A binder for this site must reconcile two kinds of chemistry, since nonpolar side chains and exposed backbone lie beside arginines and acidic residues. The target is a Mesorhizobium protein containing a proteinase inhibitor I42 (chagasin) domain, and the binder is an antibody Fv. All structures and outcomes here are computed rather than measured, and real binding may differ.

Target sequence: MANERATMNFQPAIGEQIVVELPATPGAGVVWSVPPAPAGCTITQIESKPDDTGIGGTTLQRFTVSCGKPGQIQLRFELKRPWEDIVRAVQPVTIDVK

Starting antibody: VH: EVQLVESGGGLIQPGGSLRLSCVVSGFTISKYLMSWIRQAPGKGLEWVSVINPEGETFYADSVKGRFTISRDSSQNTLYLQMNSLRAEDTAVYYCARLSSGFDAWGQGTLVTVSS VL: DIQMTQSPSPLSASVGDRVTITCQASQDVYILLNWYQQKPGKAPKLLIHDASSLQAGVPSRFSGSGSGTDFTFTISSLQPEDIATYYCQQSFFLPFTFGGGTKVEIK

Co-folded model of the target and the binder:
């Protein structure tokens, strides 16, 4: 059963880019998958950075999101190994575009 | 049937080298994280090294720079090259597959580093 | 490195007792926490993966629970064949780390 994390909330303006940062261990294959972008939104995985608070082996996966229409959008990022079907955590993200 | 069979252990002097092999059947090693895990006599389990499906390798700090994990996918075999061996490397070395957990293990091969 | 602290160690119990072992991770490992049984002279055997999922072929008297940093492993009714050392292990962070082990003995 997947562990569901507390929702991250963002309130960008139309066209304003937000960055979702999630801890991962790519060497162990434990990475966050990008959800399909809703209509009017663009989601892009960008270069990961070292996790300043993590113990060695962790990085922050980074995803930019921008949306061209106002409204509330719900995204669900999934933590899993890419070659497996098991989802080990879900990170809900709510984006309230104004 | 999944089987993992380690070999190559033995008695070696400090500073020596050994190469461990793990011959695998019943699954394709390049599809999983494959790991070496060791256990010193009377002690707990210690992770040593892992190679992932993409071929990236990672090591415990205690062995980094001295040990090299590798694989030969055509022979379905995992290796651990151990150089500059020390007394504290004395242990049973297990080959293990990581899926959700380490769900398949060999029976281990003993490495003894002693003068 | 993530420290995995197991308690109790060791543990003495009678056949039929409910046995509980706890494991605390020094940082959030989500549910990537596994439990193993090891008998003398044998390789470890995976019992529980992803905190609470029972590995195929493992008796239902074994169970696990928890997420984040605090995890519990339970044997609902201890059997003589359950004499072994039990280890927790996290697989979120590299290096992977094991708890120090809990040796379960019959009194």
């Amino acid at each position: 059963m997947a562990n569901e994390r507390a929702t991250m909330n963002f309130q960008p303006a139309i066209g304003e880019q937000i960055v979702v940062e999630l801890p991962a261990t790519p060497g162990a294959g434990v990475v966050w998958s990008v959800p399909p972008a809703p209509a009017g939104c663009t989601i892009t995985q960008i270069e990961s950075k070292p996790d300043d608070t993590g113990i060695g082996g962790t990085t922050l996966q980074r995803f930019t999101v921008s949306c061209g229409k106002p409204g509330q959008i719900q995204l669900r990022f999934e933590l899993k190994r890419p070659w497996e079907d098991i989802v080990r955590a879900v990170q809900p993200v709510t984006i309230d575009v104004k | 049937e999944v089987q993992l069979v380690e070999s190559g252990g033995g008695l070696i002097q400090p500073g020596g080298s050994l190469r461990l092999s793990c011959v695998v059947s019943g699954f394709t090693i390049s599809k999983y994280l494959m790991s070496w895990i060791r256990q010193a006599p009377g002690k707990g389990l210690e992770w040593v090294s892992v190679i992932n499906p993409e071929g990236e390798t990672f090591y415990a700090d205690s062995v980094k720079g001295r040990f090299t994990i590798s694989r030969d996918s055509s022979q379905n075999t995992l290796y651990l090259q151990m150089n500059s061996l020390r007394a504290e490397d004395t242990a049973v070395y297990y080959c293990a597959r990581l899926s959700s957990g380490f769900d398949a293990w060999g029976q281990g091969t003993l490495v003894t580093v002693s003068s | 490195d993530i420290q995995m602290t197991q308690s109790p160690s060791p543990l003495s119990a009678s056949v039929g007792d409910r046995v509980t072992i706890t494991c605390q991770a020094s940082q959030d490992v989500y549910i990537l926490l596994n439990w193993y049984q090891q008998k003398p002279g044998k390789a470890p055997k995976l019992l529980i993966h992803d905190a609470s999922s029972l590995q195929a072929g493992v008796p239902s008297r074994f169970s696990g629970s928890g997420s984040g940093t605090d995890f519990t492993f339970t044997i609902s009714s201890l059997q003589p064949e359950d004499i072994a050392t039990y280890y927790c292990q996290q697989s979120f962070f590299l290096p992977f780390t094991f708890g120090g082990g809990t040796k379960v003995e019959i009194k």

Numbering is sequential along each chain, and residues marked heavy or light belong to the antibody. Each mutant is made from and compared with the current lead, initially the starting antibody.

Heavy Leu33 packs against target Ala28 and Trp83, and light Tyr30 against target Arg5, Trp32, Leu79 and Ala89. Does heavy L33Y + light Y30L send predicted binding up, down or nowhere? Far down. No reliable complex emerges. Crowding at heavy 33 or loss of the broad ring at light 30 could be responsible.

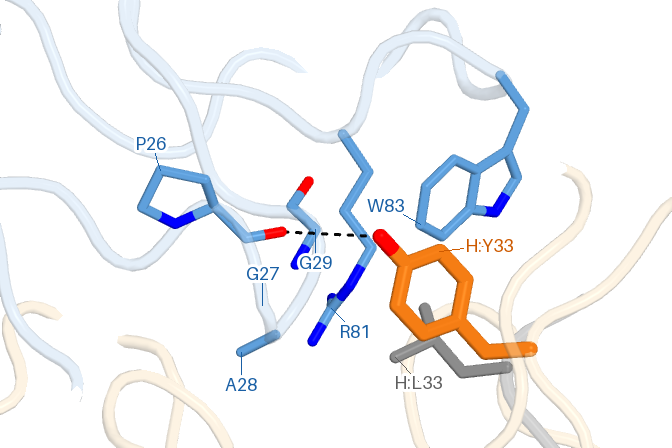
Heavy L33Y near target Ala28 and Trp83, with the old side chain gray, the new one orange and target residues blue. Here and below, any dashes link polar atoms that lie close in one sampled model; the description keeps to bonds found in a majority of the models.

Heavy Pro53 touches target Trp83, and heavy Ser100 hydrogen-bonds to target Arg88. True or false: heavy P53L + heavy S100R is predicted to outperform the current lead. True, and it becomes the lead. Leu53 still meets Trp83, while Arg100 trades the hydrogen bond for packing on target Ile86. Longer side chains may cover more nonpolar surface, though neither can be credited alone.

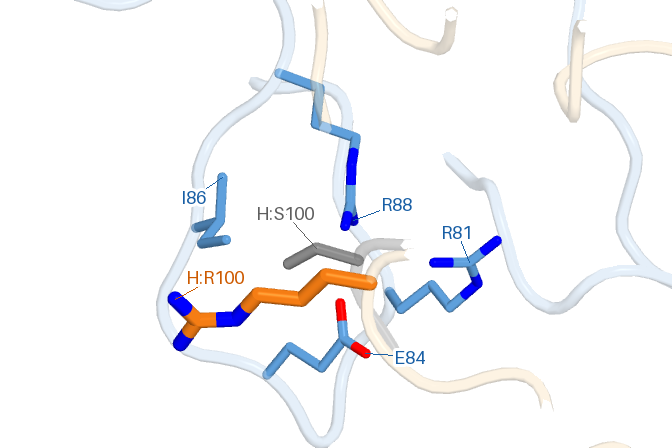
Heavy S100R among target Arg81, Glu84, Ile86 and Arg88.

Light Phe92 lies against target Pro23, Ala24, Val30 and Leu79, and its backbone hydrogen-bonds to target Thr25. Would light F92Y be expected to raise or lower binding? Lower it, sharply. The mutant cannot be placed with confidence, suggesting that this largely nonpolar patch has no room or partner for a hydroxyl.

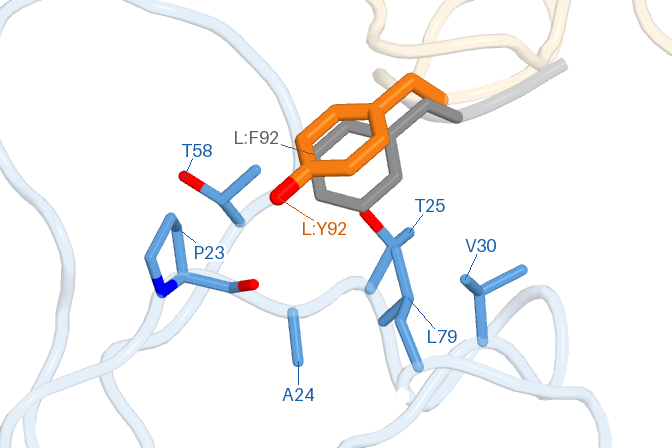
Light F92Y, overlaid on the earlier pose, near target Pro23, Val30 and Leu79.

Heavy Phe58 rests on target Gly27, and light Phe92 on the patch around target Val30. Does heavy F58W + light F92I favour or disfavour predicted binding? It strongly disfavours it, leaving the docking uncertain. Isoleucine may fill the patch poorly, or tryptophan may be too bulky.

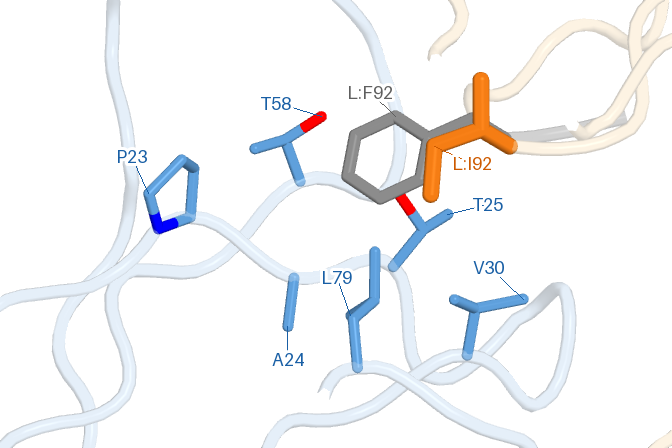
Light F92I near target Ala24, Val30 and Leu79.

Light Asp28 forms a salt bridge with target Arg5, and light Phe93 packs on target Ile55 and Thr58. Does light D28G + light F93R improve predicted binding? No, it makes it much worse, with no dependable binding geometry. Removing a charge partner and putting a charge beside Ile55 are both plausible costs.

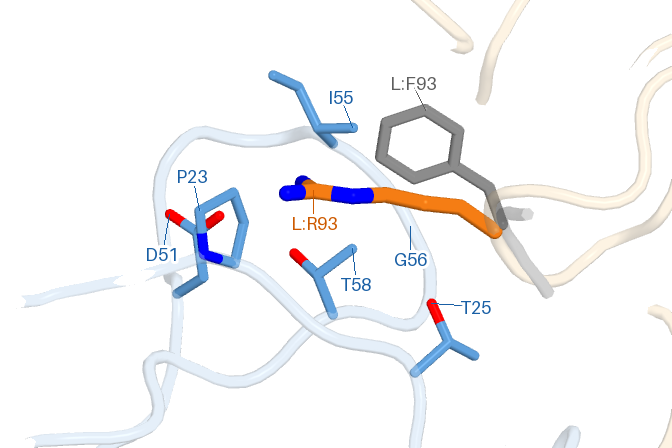
Light F93R, overlaid on the earlier pose, near target Ile55 and Thr58.

Heavy Arg100 leans on target Ile86, and light Phe93 on target Ile55 and Thr58. Up, down or flat: what is predicted for heavy R100D + light F93Y? Steeply down, and the arrangement is unresolved. Aspartate might be repelled by nearby target Glu84, or the added hydroxyl might disturb the packing.

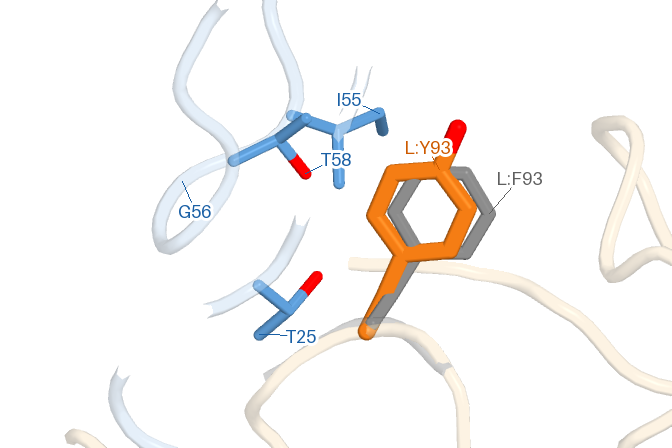
Light F93Y beside target Ile55, Gly56 and Thr58.

Light Ile31 contacts target Asn3 and Arg88, while light Phe92 covers target Val30 and Leu79. True or false: light I31Y + light F92H should beat the current lead in modelled binding. False, it falls far short and yields no trustworthy pose. A polar histidine probably suits this patch badly, although the larger residue at 31 may also contribute.

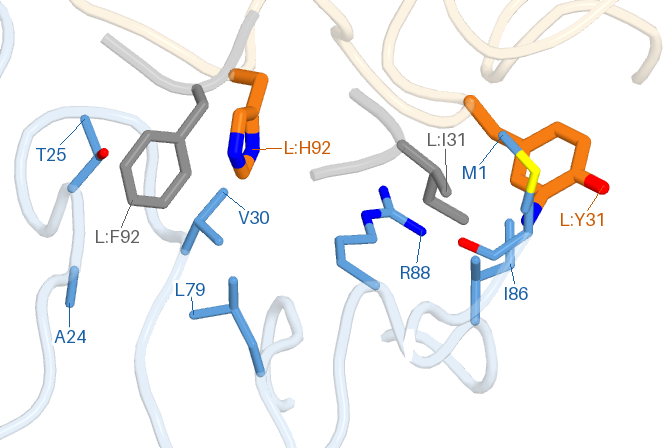
Light F92H and light I31Y with target Val30, Leu79 and Arg88.

Heavy Arg100 touches target Ile86, and light Leu94 lies along target Thr25, Gly27 and Ala28. Would heavy R100S + light L94V raise or lower expected binding? Lower it. Ser100 only grazes the target, and Val94 loses Ala28 despite gaining a backbone hydrogen bond with target Gly56. Heavy Asn52 also loses its bond to target Gly27, and light Gln27 its contact with target Ile55. The shorter side chains may leave a looser fit.

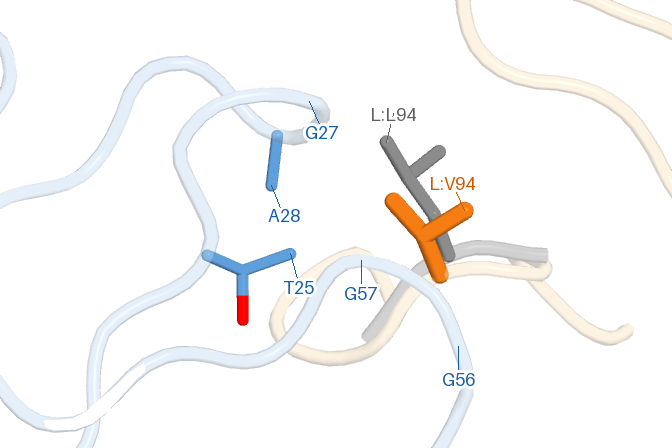
Light L94V near target Thr25, Gly27, Ala28 and Gly56.

Light Ile31 packs against target Asn3 and Arg88. Does the prediction favour or disfavour light I31T? It heavily disfavours it, and no convincing complex forms. Threonine keeps the branched shape but is smaller and more polar, so nonpolar contact with the arginine's long side chain may matter.

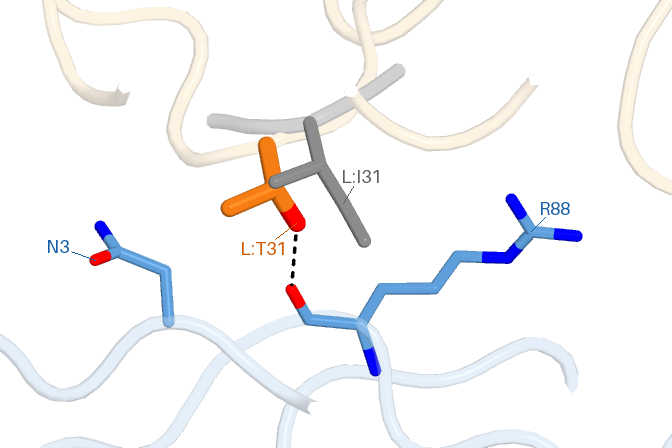
Light I31T beside target Asn3 and Arg88.

Heavy Asn52 hydrogen-bonds to the backbone of target Gly27, and light Leu94 packs on target Thr25, Gly27 and Ala28. Does heavy N52D + light L94R improve modelled binding? No, it is far worse, with the pose in doubt. Both substitutions bring charge to an uncharged stretch, and aspartate lacks asparagine's hydrogen-bond donor. Either could hurt.

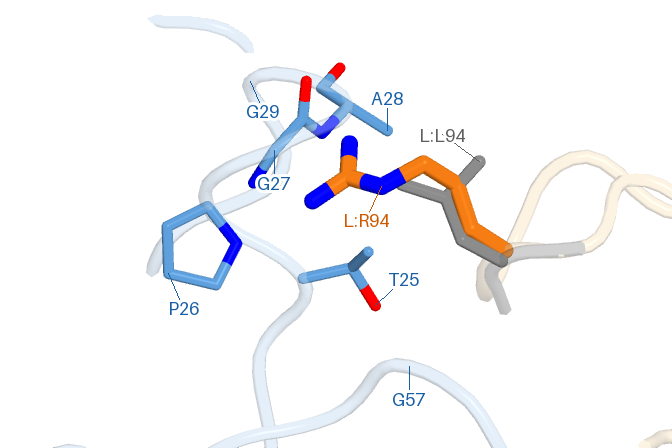
Light L94R, overlaid on the earlier pose, near target Thr25, Gly27 and Ala28.

Light Leu94 sits against target Thr25, Gly27 and Ala28. Is predicted binding up, down or flat with light L94Y? Well down. The antibody finds no clear placement, perhaps because a rigid ring cannot fit so close to the target's backbone.

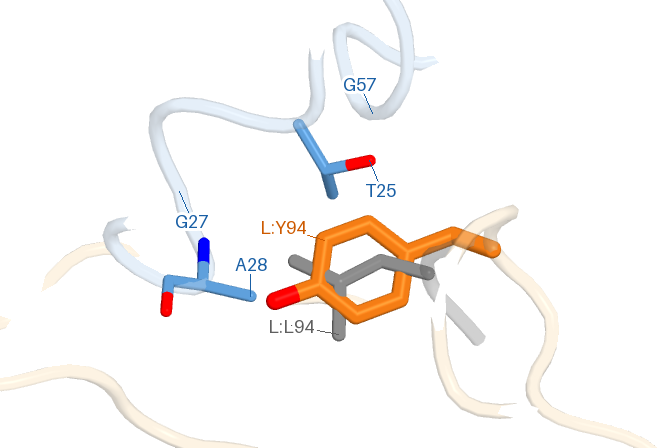
Light L94Y beside target Thr25, Gly27, Ala28 and Gly57.

Heavy Phe58 contacts target Gly27, and heavy Arg100 contacts target Ile86. True or false: heavy F58R + heavy R100G is expected to outperform the current lead. False, they roughly tie, and the lead stays. Arg58 scarcely reaches Gly27, while the Gly100 backbone bonds to target Glu84. Heavy Asn52 and Ser99 lose hydrogen bonds, but heavy Leu98 and light Ser91 engage target Arg81, and light Leu94 bonds to target Gly56. Gains and losses seem to cancel.

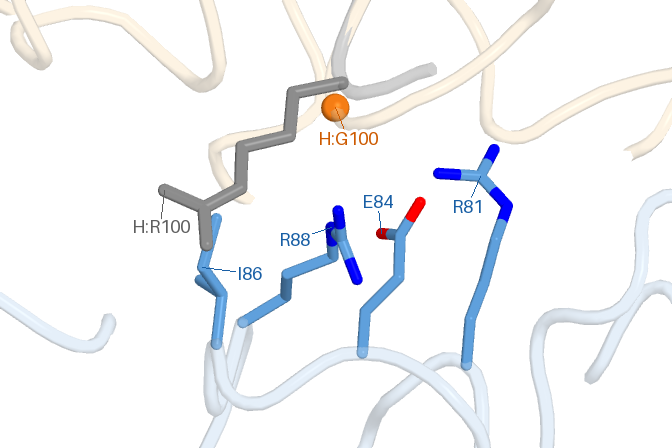
Heavy R100G near target Glu84, Ile86 and Arg88.

Light Asp50 packs against and forms a salt bridge with target Arg88, and light Phe96 touches target Ala28. Should light D50A + light F96L raise or lower predicted binding? Lower it greatly, with no credible docking. The missing charge pair is a likely cost, though the lost ring could matter too.

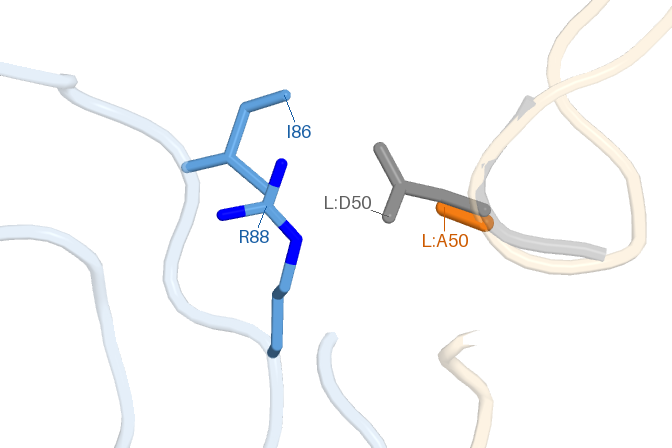
Light D50A, overlaid on the earlier pose, near target Ile86 and Arg88.

Light Asp28 pairs with target Arg5. Is light D28E predicted to favour or disfavour binding? Disfavour it. Glu28 merely brushes target Asn3 and Arg5, and the salt bridge is gone. The charge is unchanged, so the extra methylene probably misplaces it.

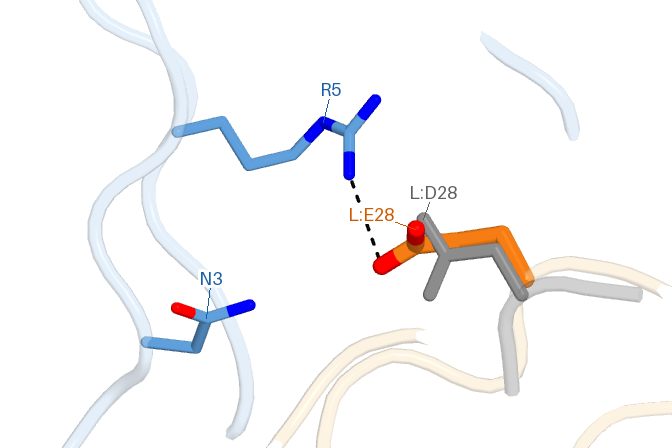
Light D28E beside target Asn3 and Arg5.

Light Asp50 pairs with target Arg88, and light Phe92 packs around target Val30 and Leu79. Does light D50N + light F92I improve expected binding? No, it worsens it greatly, and the complex is poorly defined. Asparagine cannot form a salt bridge, but F92I appears in an earlier large loss too, so the cause remains unsettled.

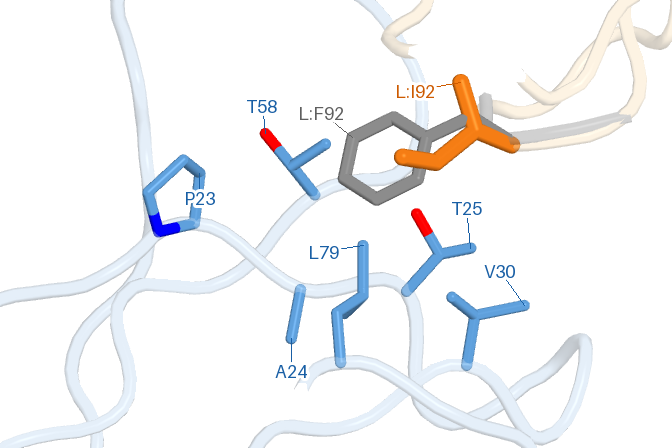
Light F92I, overlaid on the earlier pose, near target Val30 and Leu79.

Heavy Ser99 hydrogen-bonds through its backbone to target Arg81. Does heavy S99Y move predicted binding up, down or not at all? Up, and it becomes the lead. Tyr99 gives up that bond and packs on target Glu84. The backbone of heavy Arg100 now bonds to Glu84, and that of light Ser91 to Arg81. The ring probably adds contact surface and helps settle the loop.

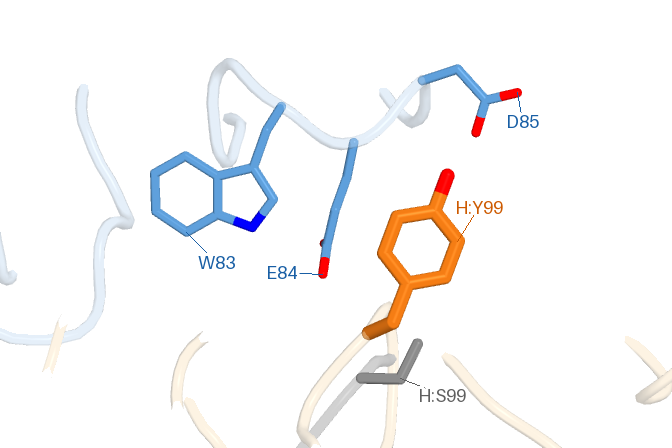
Heavy S99Y near target Trp83, Glu84 and Asp85.

Heavy Phe58 rests on target Gly27, while heavy Leu98 makes only glancing contact with target Arg81 and Glu84. True or false: heavy F58Y + heavy L98D outperforms the current lead in predicted binding. True, and both substitutions are carried forward. Tyr58 keeps the Gly27 contact, Asp98 forms a salt bridge with Arg81, and heavy Tyr99 reaches target Trp83. Light Ser91 loses its bond to Arg81, and light Asp50 its packing on target Arg88. The new bridge may outweigh these losses and repulsion from Glu84, though it is not tested alone.

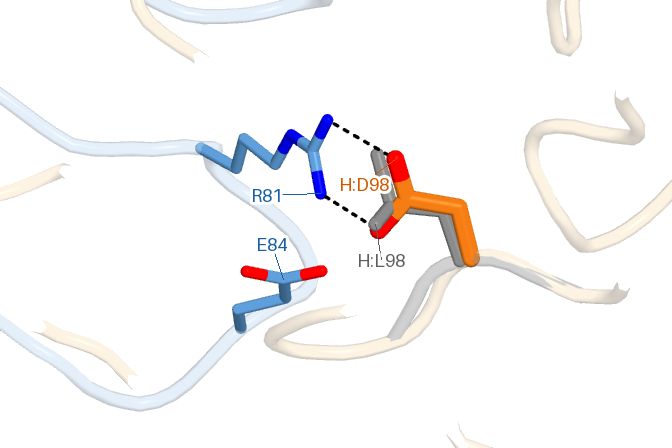
Heavy L98D near target Arg81 and Glu84.

Heavy Asp98 pairs with target Arg81 close to Glu84, while light Leu94 packs on target Thr25, Gly27 and Ala28 and shares a backbone bond with Gly56. Would heavy D98Y + light L94V be expected to raise or lower binding? Lower it. Tyr98 packs on Arg81 without a salt bridge, Val94 keeps only Ala28 and the Gly56 bond, and heavy Leu33 leaves Ala28. New hydrogen bonds from heavy Arg100 and light Ser91 apparently do not compensate.

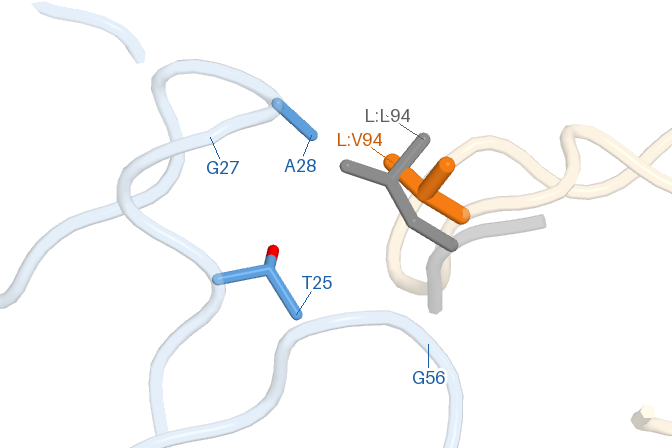
Light L94V near target Thr25, Gly27, Ala28 and Gly56.

The best design overall carries heavy P53L + F58Y + L98D + S99Y + S100R and the original light chain. Its interface is confidently modelled, and it is predicted to bind far better than the starting antibody.

Final antibody: VH: EVQLVESGGGLIQPGGSLRLSCVVSGFTISKYLMSWIRQAPGKGLEWVSVINLEGETYYADSVKGRFTISRDSSQNTLYLQMNSLRAEDTAVYYCARDYRGFDAWGQGTLVTVSS VL: DIQMTQSPSPLSASVGDRVTITCQASQDVYILLNWYQQKPGKAPKLLIHDASSLQAGVPSRFSGSGSGTDFTFTISSLQPEDIATYYCQQSFFLPFTFGGGTKVEIK

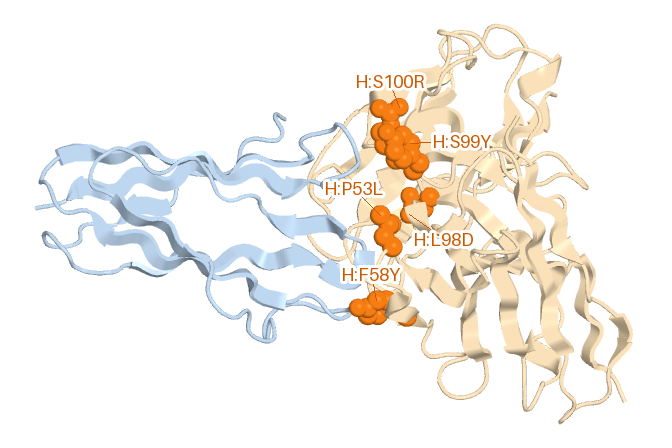
The final complex, with the target pale blue, the antibody pale orange and side chains that differ from the start shown as orange spheres.

The predictions favour closely fitted nonpolar side chains on the light chain: Phe92 on target Val30 and Leu79, Leu94 along target Thr25 to Ala28, and Ile31 against target Arg88. Light Tyr30, Phe93 and Phe96 and heavy Leu33 and Asn52 also appear worth keeping, though they are changed only in pairs. Short acids suit the target's arginines, with light Asp28 facing Arg5, light Asp50 facing Arg88 and heavy Asp98 facing Arg81.

The room for predicted gains lies in the heavy chain, chiefly around target Trp83 to Ile86. There Tyr99 packs on Trp83 and Glu84, Leu53 touches Trp83, and Arg100 ends up in a salt bridge with Asp85, although heavy 58 and 100 seem to tolerate some variety. The predictions argue against adding polarity at light 31 or 92, resizing light 94, lengthening the acid at light 28, and giving up the charge pairs with the target's arginines.